The target was the bacterial large ribosomal subunit protein bL21.

Target sequence: MYAIIKTGGKQYCVEEGKQITIEKLPIAENGEVAFDQVLMVSGDTVKIGQPFVEGAKVTAKVLEHGKDKKIRIFKYKAKSNYRRRQGHRQPFTKVQIEKIEG

Starting nanobody (VHH) sequence: QVQLVETGGGLVQPGGSLRLSCTASGFKSDYYEDHWVRQAPGKGLEWLSGIRGDDKRTFYADSVKGRFTISRDNAKNTLYLQMNSLQPDDTAVYFCAKLALETIGEVELYWGQGTQVTVSS

Predicted starting complex, target first:
């Protein structure tokens, strides 16, 4: 079972119990967050939002914040690597996905 | 430039069959999942079928299970939906959707323009 969430202008594939790194959130470490912009929920069947699946949400726990190299650097290898080398560190938040409701 | 183009729609009699095609272009084969979705007049989106990045895992909505078959030709970068035993309530615009892997954890959902299927006598 997985969901597609939209946060920080980007889309992420999330699964219960898994960790992901996303655009930085203004939530303290160990804080809870709910993502309600859910584009798709895939389990035994699939629910697709238009644009969002009504009543769906994904809850997560904030594990840490930081700055690192861009997560997408290998999609545009030459461009992203070049800009990353010049100090464009992106703030990030690492979360533990707790529950997909929808 | 990434493009998804559906073809194979049209008018068919009840009990008939159609095969829809969805050809992806401008895109590498980094697929997470492909899906077929439809929208009947005045209704929301209804998910029909999906296939994961290896062609061995397919999923179906109960409403089409046994009648519709999803498949994919990776060499042609083309997704198919074989639709059998069509009934008037299968009338809809049919869309393909591609969930492409961008980076670790980051994805992008692409949509085609849709193809009309009309089941009528």

Every binding outcome here came from assessing the interface of a predicted structure, so neither structures nor outcomes were measured.

The first design carried Leu99Arg/Leu109Ile in the binder's CDR3 loop. Leu99 had rested against target Tyr2 and Ile4, and the backbone of Leu109 had hydrogen-bonded to target Gln11. The binder was now predicted to bind far less readily, and the starting sequence remained the working design. No reliable pose emerged. A charged arginine probably suited the hydrophobic patch poorly, although the two swaps were not separated.

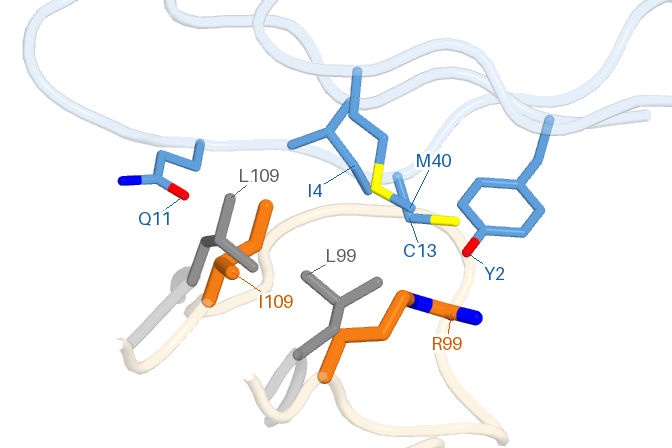
Leu99Arg/Leu109Ile is shown with old side chains in gray, new ones in orange, and target Tyr2, Ile4 and Gln11 in blue. Dashes in these pictures mark polar contacts in a single prediction; some don't hold up in repeat predictions, and the text doesn't count them.

Leu99Asp/Gly105Tyr replaced the same leucine along with a CDR3 glycine that had only grazed target Gln11, Tyr12 and Cys13. Predicted affinity worsened sharply. The binder could not be placed with confidence, so the contacts could not show which swap was responsible.

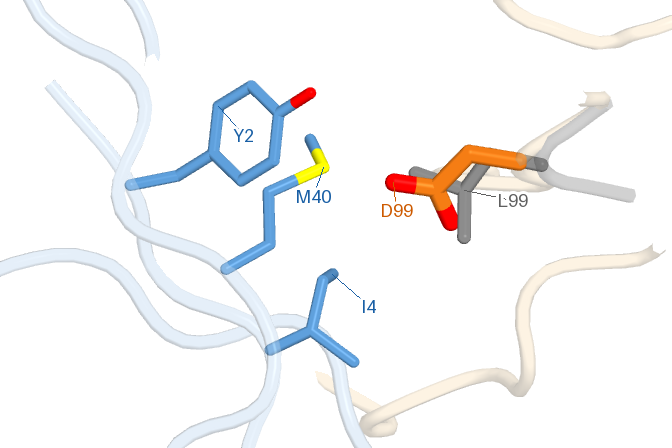
Leu99Asp is laid onto the earlier design's pose, beside target Tyr2, Ile4 and Met40.

Leu99Asp then came alone, again removing the leucine that met target Tyr2 and Ile4. With this swap, the binder ranked far below the working design in predicted binding. It had no dependable pose either. Aspartate at binder position 99 was therefore enough to cause a large loss, probably because it put a short, charged group where a nonpolar one had fitted.

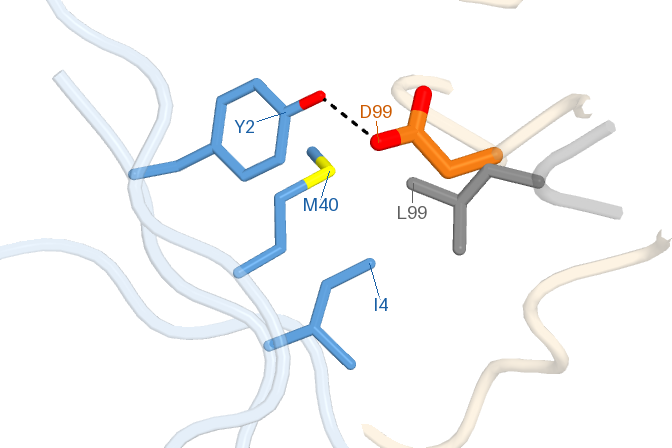
Leu99Asp is shown with target Tyr2, Ile4 and Met40.

Glu102Arg/Leu109Ser changed a CDR3 glutamate with no steady target contact and the leucine whose backbone bonded to target Gln11. The pair yielded a binder expected to grip less firmly than the working design. Its pose was uncertain. Serine can make the same backbone bond, so the cost may have come from losing leucine's support of the loop or from the charge reversal.

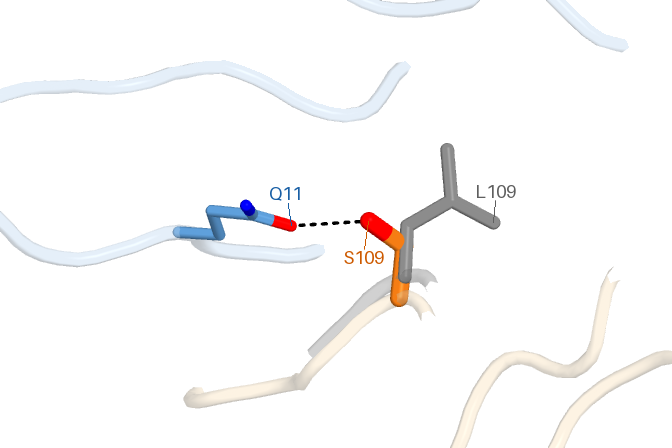
Leu109Ser is shown with target Gln11.

Gly105Tyr, on its own, replaced the glycine that skimmed target Gln11, Tyr12 and Cys13. Computationally, this binder bound favorably compared with the working design and took its place. The new tyrosine lay against target Tyr12, Ile20 and Thr21, and binder Thr103 gained contact with target Ile73. The ring probably covered a partly hydrophobic strand surface that glycine had left open. Its benefit had evidently been unable to offset Leu99Asp earlier.

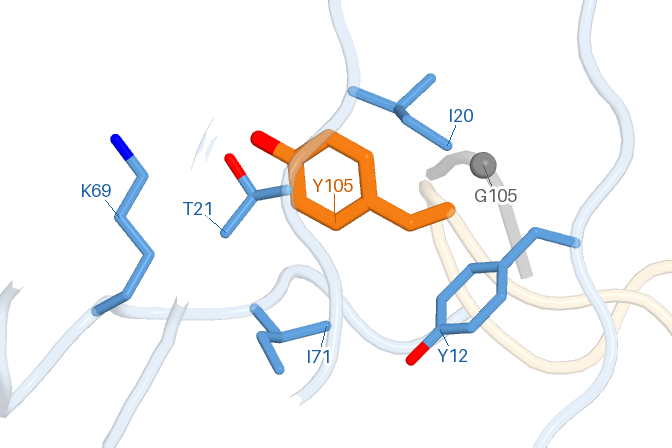
Gly105Tyr is shown with target Tyr12, Ile20 and Thr21.

Glu106Gly removed a CDR3 side chain that lay against target Lys10 and Tyr12, formed a salt bridge with that lysine, and sat near the like charge of target Glu23. The call was that predicted binding fell steeply. No trustworthy pose remained. Glycine gives up side-chain packing and makes a backbone more flexible, and either could have unsettled the loop.

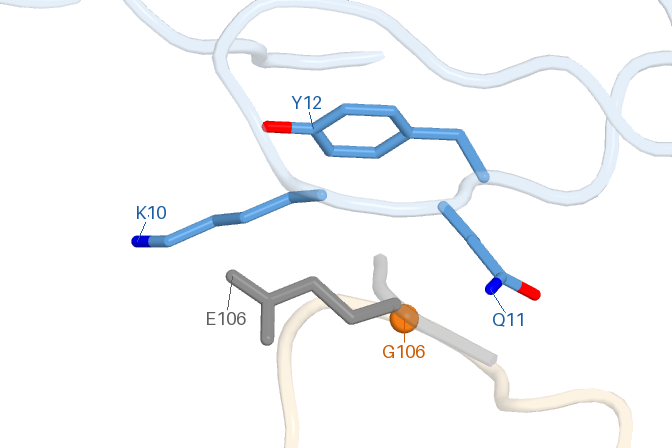
Glu106Gly is shown with target Lys10, Gln11 and Tyr12.

Leu101Tyr changed a CDR3 leucine that had only brushed target Phe74. The binder was now predicted to bind more readily, and this became the working design, with Gly105Tyr retained. Tyr101 settled against target Cys13 and Phe74, and binder Tyr105 gained a hydrogen bond to the backbone of target Thr21. Binder Thr103, Glu106 and Val107 lost their packing against target Ile73, Lys10 and Cys13, respectively. A ring that spanned a target strand and loop apparently outweighed those losses.

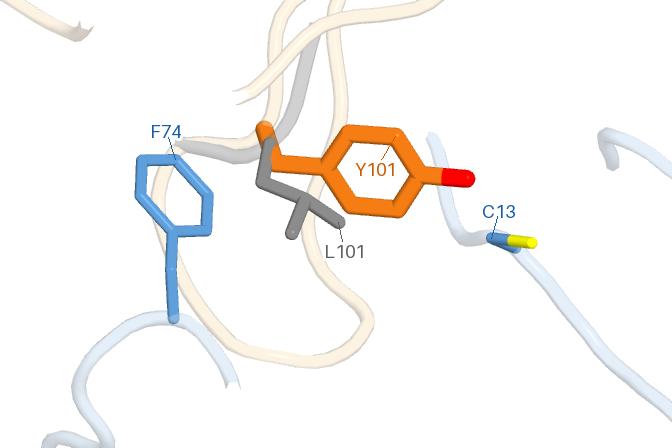
Leu101Tyr is shown with target Cys13 and Phe74.

Glu33Ile/Tyr101Ser took that ring away from target Cys13 and Phe74 and replaced a CDR1 glutamate that both touched and hydrogen-bonded to target Tyr2. Modelled affinity worsened greatly. Ile33 still met the target tyrosine but made no hydrogen bond, and Ser101 held no steady contact. The pose shifted, restoring some CDR3 packing but breaking the hydrogen bonds from binder Leu45 to target Gln50 and from binder Tyr105 to target Thr21. Each swap removed an interaction, so both may have contributed.

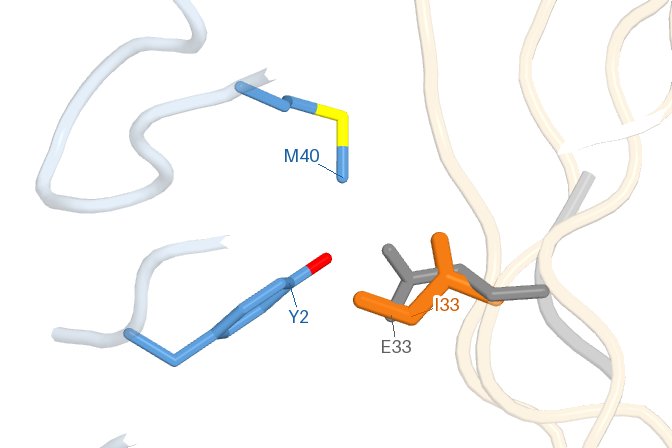
Glu33Ile is shown with target Tyr2 and Met40.

Ile104Glu/Glu108Gln altered two CDR3 residues. Ile104 had lightly touched target Arg72 and Phe74, while Glu108 had hydrogen-bonded to target Gln11. With these swaps, the binder ranked above the working design in predicted binding, and both were carried forward. Glu104 kept the same faint contacts and Gln108 only grazed target Gln11, so the contacts did not explain the gain. A negative charge near target Arg72 might have helped, but neither swap was tested alone.

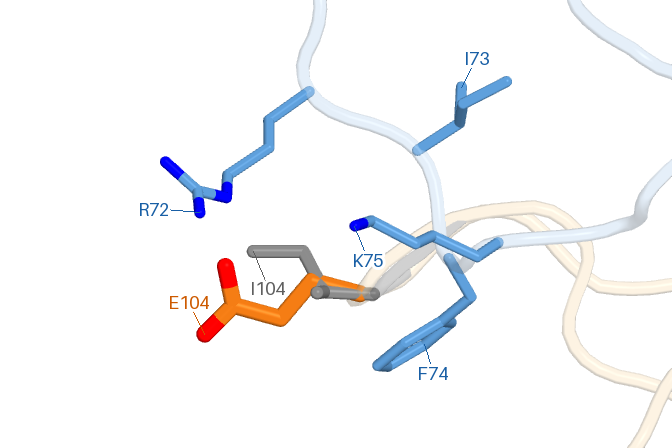
Ile104Glu is shown with target Arg72, Ile73, Phe74 and Lys75.

Ser29Gly/Thr103Arg changed a CDR1 serine with no lasting target contact and a CDR3 threonine that now leaned on target Arg72. This yielded a binder predicted to hold the target less firmly than the working design. Gly29 made no steady contact either, Arg103 came close to target Lys10, and the pose moved. Repulsion between positive charges was a plausible cause, although a more flexible CDR1 could also have mattered.

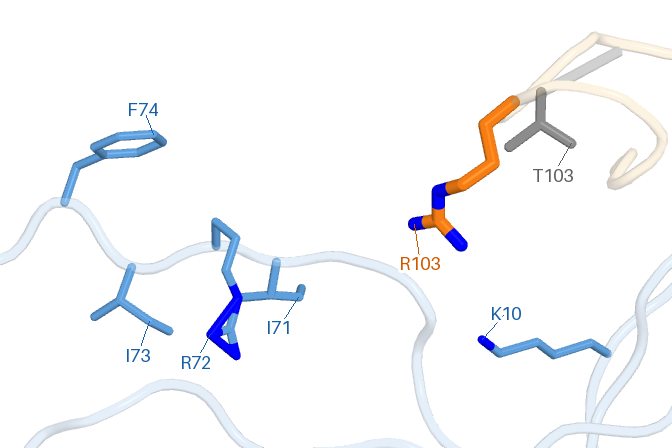
Thr103Arg is shown with target Lys10, Ile71 and Arg72.

Lys28Val/Glu33Tyr lay in CDR1, where Lys28 had just reached target Tyr76 and Glu33 had hydrogen-bonded to target Tyr2. Computationally, this binder bound very unfavorably compared with the working design. Val28 met target Lys75 and Tyr76, while Tyr33 rested on target Tyr2, which now hydrogen-bonded to binder His35 instead. Despite some added packing elsewhere, binder Leu45 lost its bond to target Gln50, and target Cys13 lost both its packing with binder Tyr101 and its backbone bond with binder Tyr105. The bulkier residue at position 33 may have disturbed the fit, but its effect was not isolated.

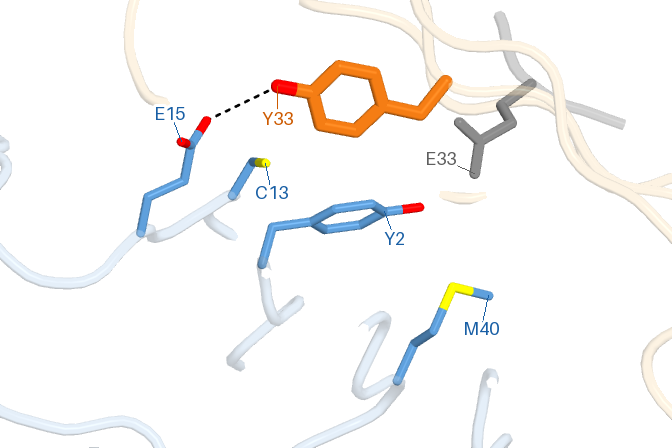
Glu33Tyr is shown with target Tyr2, Cys13, Glu15 and Met40.

Leu99Asp/Leu109Phe replaced the leucine beside target Tyr2 and Ile4 and the one whose backbone bonded to target Gln11. Computed affinity worsened by a wide margin, and no credible pose was found. Leu99Asp had caused a large loss by itself, so it probably accounted for this one too, leaving the effect of Phe109 unknown.

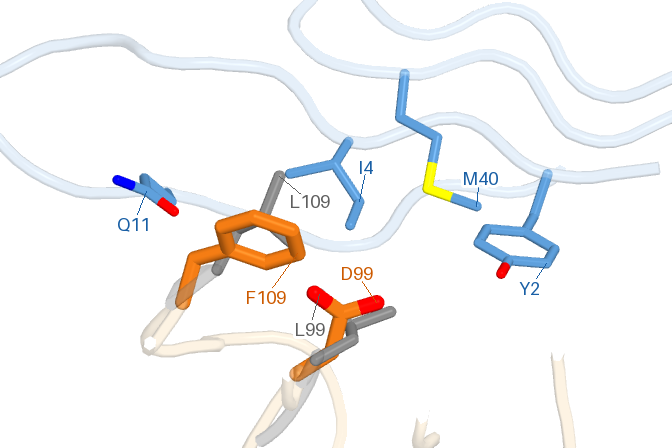
Leu99Asp/Leu109Phe is shown with target Tyr2, Ile4 and Gln11.

Glu106Asp shortened the side chain that formed a salt bridge with target Lys10 and lay against target Tyr12. With this swap, the binder ranked alongside the working design in predicted binding, and Glu106 stayed. In a shifted pose, Asp106 only brushed target Gln11 and Tyr12, while binder Val107 regained contact with target Cys13. The salt bridge therefore seemed dispensable, and its loss alone was unlikely to explain the glycine result.

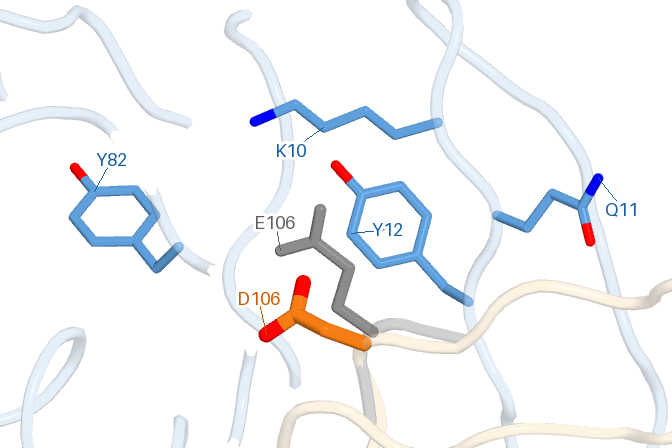
Glu106Asp is shown with target Lys10, Gln11 and Tyr12.

Glu106Met/Val107Gln changed that glutamate and its CDR3 neighbour. Val107 had nestled among target Ile4, Gln11 and Tyr12 and shared a backbone-to-backbone hydrogen bond with that glutamine. The swaps yielded a binder expected to grip far less firmly than the working design. It could not be positioned reliably. A longer, polar residue in valine's largely hydrophobic site was the likelier cause, though methionine could not be cleared.

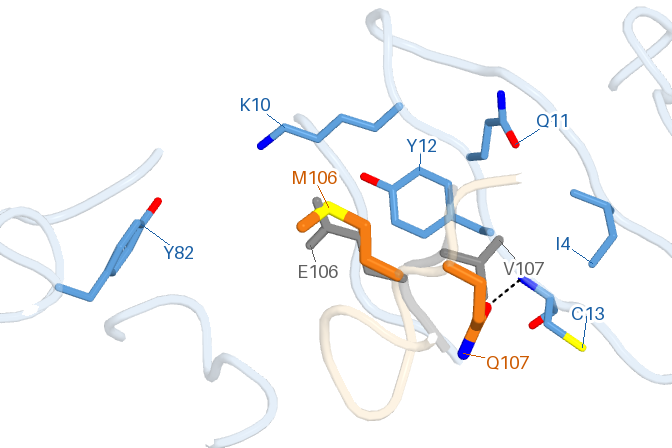
Glu106Met/Val107Gln is shown with target Ile4, Lys10, Gln11 and Tyr12.

Tyr105Trp/Glu106Leu again replaced the glutamate beside target Lys10 and Tyr12, along with the tyrosine that covered target Ile20 and Thr21 and bonded to the backbones of target Cys13 and Thr21. Computationally, this binder bound comparably to the working design, which was kept. Trp105 made both hydrogen bonds and lay against target Tyr12 and Ile20, while Leu106 met target Lys10 and Tyr12. A different aromatic ring and an uncharged neighbour apparently did much the same job.

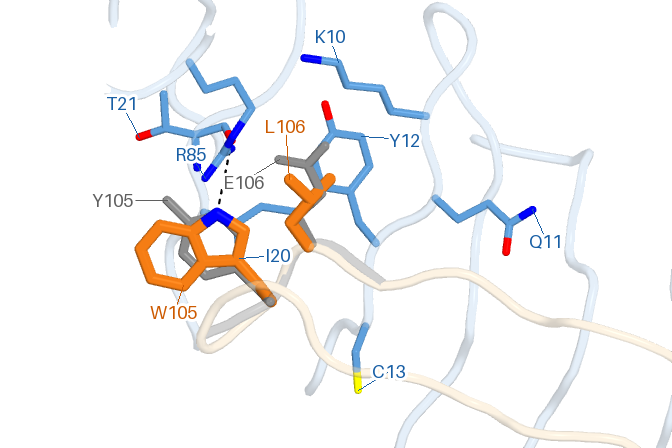
Tyr105Trp/Glu106Leu is shown with target Lys10, Tyr12, Cys13, Ile20 and Thr21.

Glu106Arg reversed the charge of the binder residue paired with target Lys10. Here the call was that predicted binding stayed about flat, and the swap was not adopted. Arg106 lay along target Lys10 and Tyr12, while binder Tyr105 and Val107 gained contact with target Tyr12 and Cys13, respectively. Having a side chain at this position seemed to matter more than its charge.

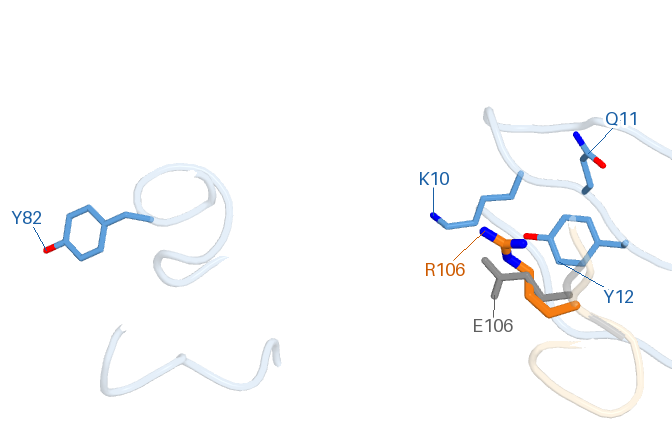
Glu106Arg is shown with target Lys10, Gln11 and Tyr12.

Leu99Met put an unbranched nonpolar side chain in place of the leucine against target Tyr2 and Ile4. The binder was now predicted to bind less readily than the working design. Met99 touched the same two residues, but binder Glu106 lost its salt bridge with target Lys10. Other designs had shed that bridge without a net cost, so a poorer fit of the more flexible methionine seemed the better explanation.

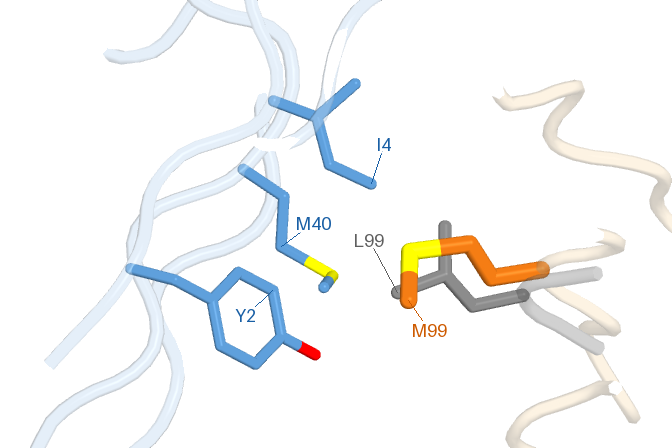
Leu99Met is shown with target Tyr2, Ile4 and Met40.

Lys28Arg kept the positive charge of the CDR1 residue that grazed target Tyr76. Predicted affinity was roughly maintained, and the working design did not change. Arg28 had no consistent target contact, while the binder's framework Trp47 picked up target Thr45. Position 28 probably lay too near the edge of the interface for this conservative swap to matter.

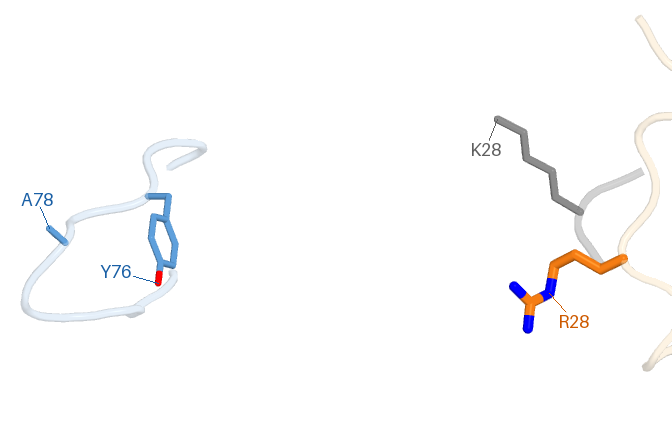
Lys28Arg is shown with target Tyr76 and Ala78.

Thr103Ser removed a methyl group from the CDR3 residue resting on target Arg72. With this swap, the binder ranked about level with the working design in predicted binding, and Thr103 stayed. Ser103 made no steady target contact, which suggested that the threonine's packing had contributed little.

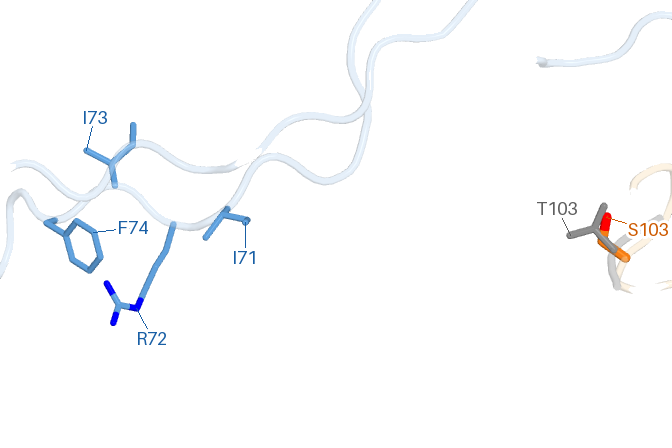
Thr103Ser is shown with target Ile71, Arg72, Ile73 and Phe74.

The best design overall carried Leu101Tyr/Ile104Glu/Gly105Tyr/Glu108Gln. It was predicted to bind far better than the start, and its interface was modelled with confidence.

Final sequence: QVQLVETGGGLVQPGGSLRLSCTASGFKSDYYEDHWVRQAPGKGLEWLSGIRGDDKRTFYADSVKGRFTISRDNAKNTLYLQMNSLQPDDTAVYFCAKLAYETEYEVQLYWGQGTQVTVSS

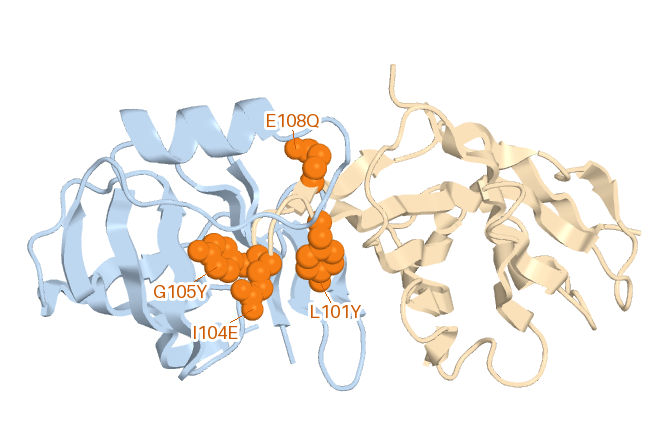
The whole final complex is shown with the target in pale blue, the binder in pale orange, and the side chains that differ from the start as orange spheres.

The predictions favored a binder whose CDR3 combined close nonpolar packing with backbone hydrogen bonds. At target Tyr2 and Ile4 they preferred leucine at binder position 99, even over methionine. Nearby, binder Val107 appeared to suit a site needing a compact hydrophobic side chain. The two gains traced to single swaps were both aromatic: binder Tyr101 against target Cys13 and Phe74, and binder Tyr105 against target Ile20 and Thr21. Tryptophan also served at position 105 when paired with Leu106. The backbones of binder residues 105, 107 and 109 bonded to the target strand at Cys13 and Gln11, and that of binder Glu102 bonded to target Phe74.

Outside CDR3, the favored design kept binder Glu33 hydrogen-bonded to target Tyr2, with binder Tyr31 and His35 against target Phe74 and Met40. Its framework residues Leu45, Trp47 and Trp111 met target Gln50, Val46 and Ile48. Binder position 106 tolerated side chains of either charge, and position 103 accepted serine. Glu104 and Gln108 were favored as a pair, for unclear reasons.

The predictions most clearly disfavored aspartate at binder position 99 and glycine at 106. On the weaker evidence of combined swaps, they also argued against arginine at 99 or 103, serine at 101, glutamine at 107, and isoleucine or tyrosine at 33. Every design that replaced binder Glu102 or Leu109 fared worse, but each carried a second swap, so the side-chain needs of those positions remained unsettled.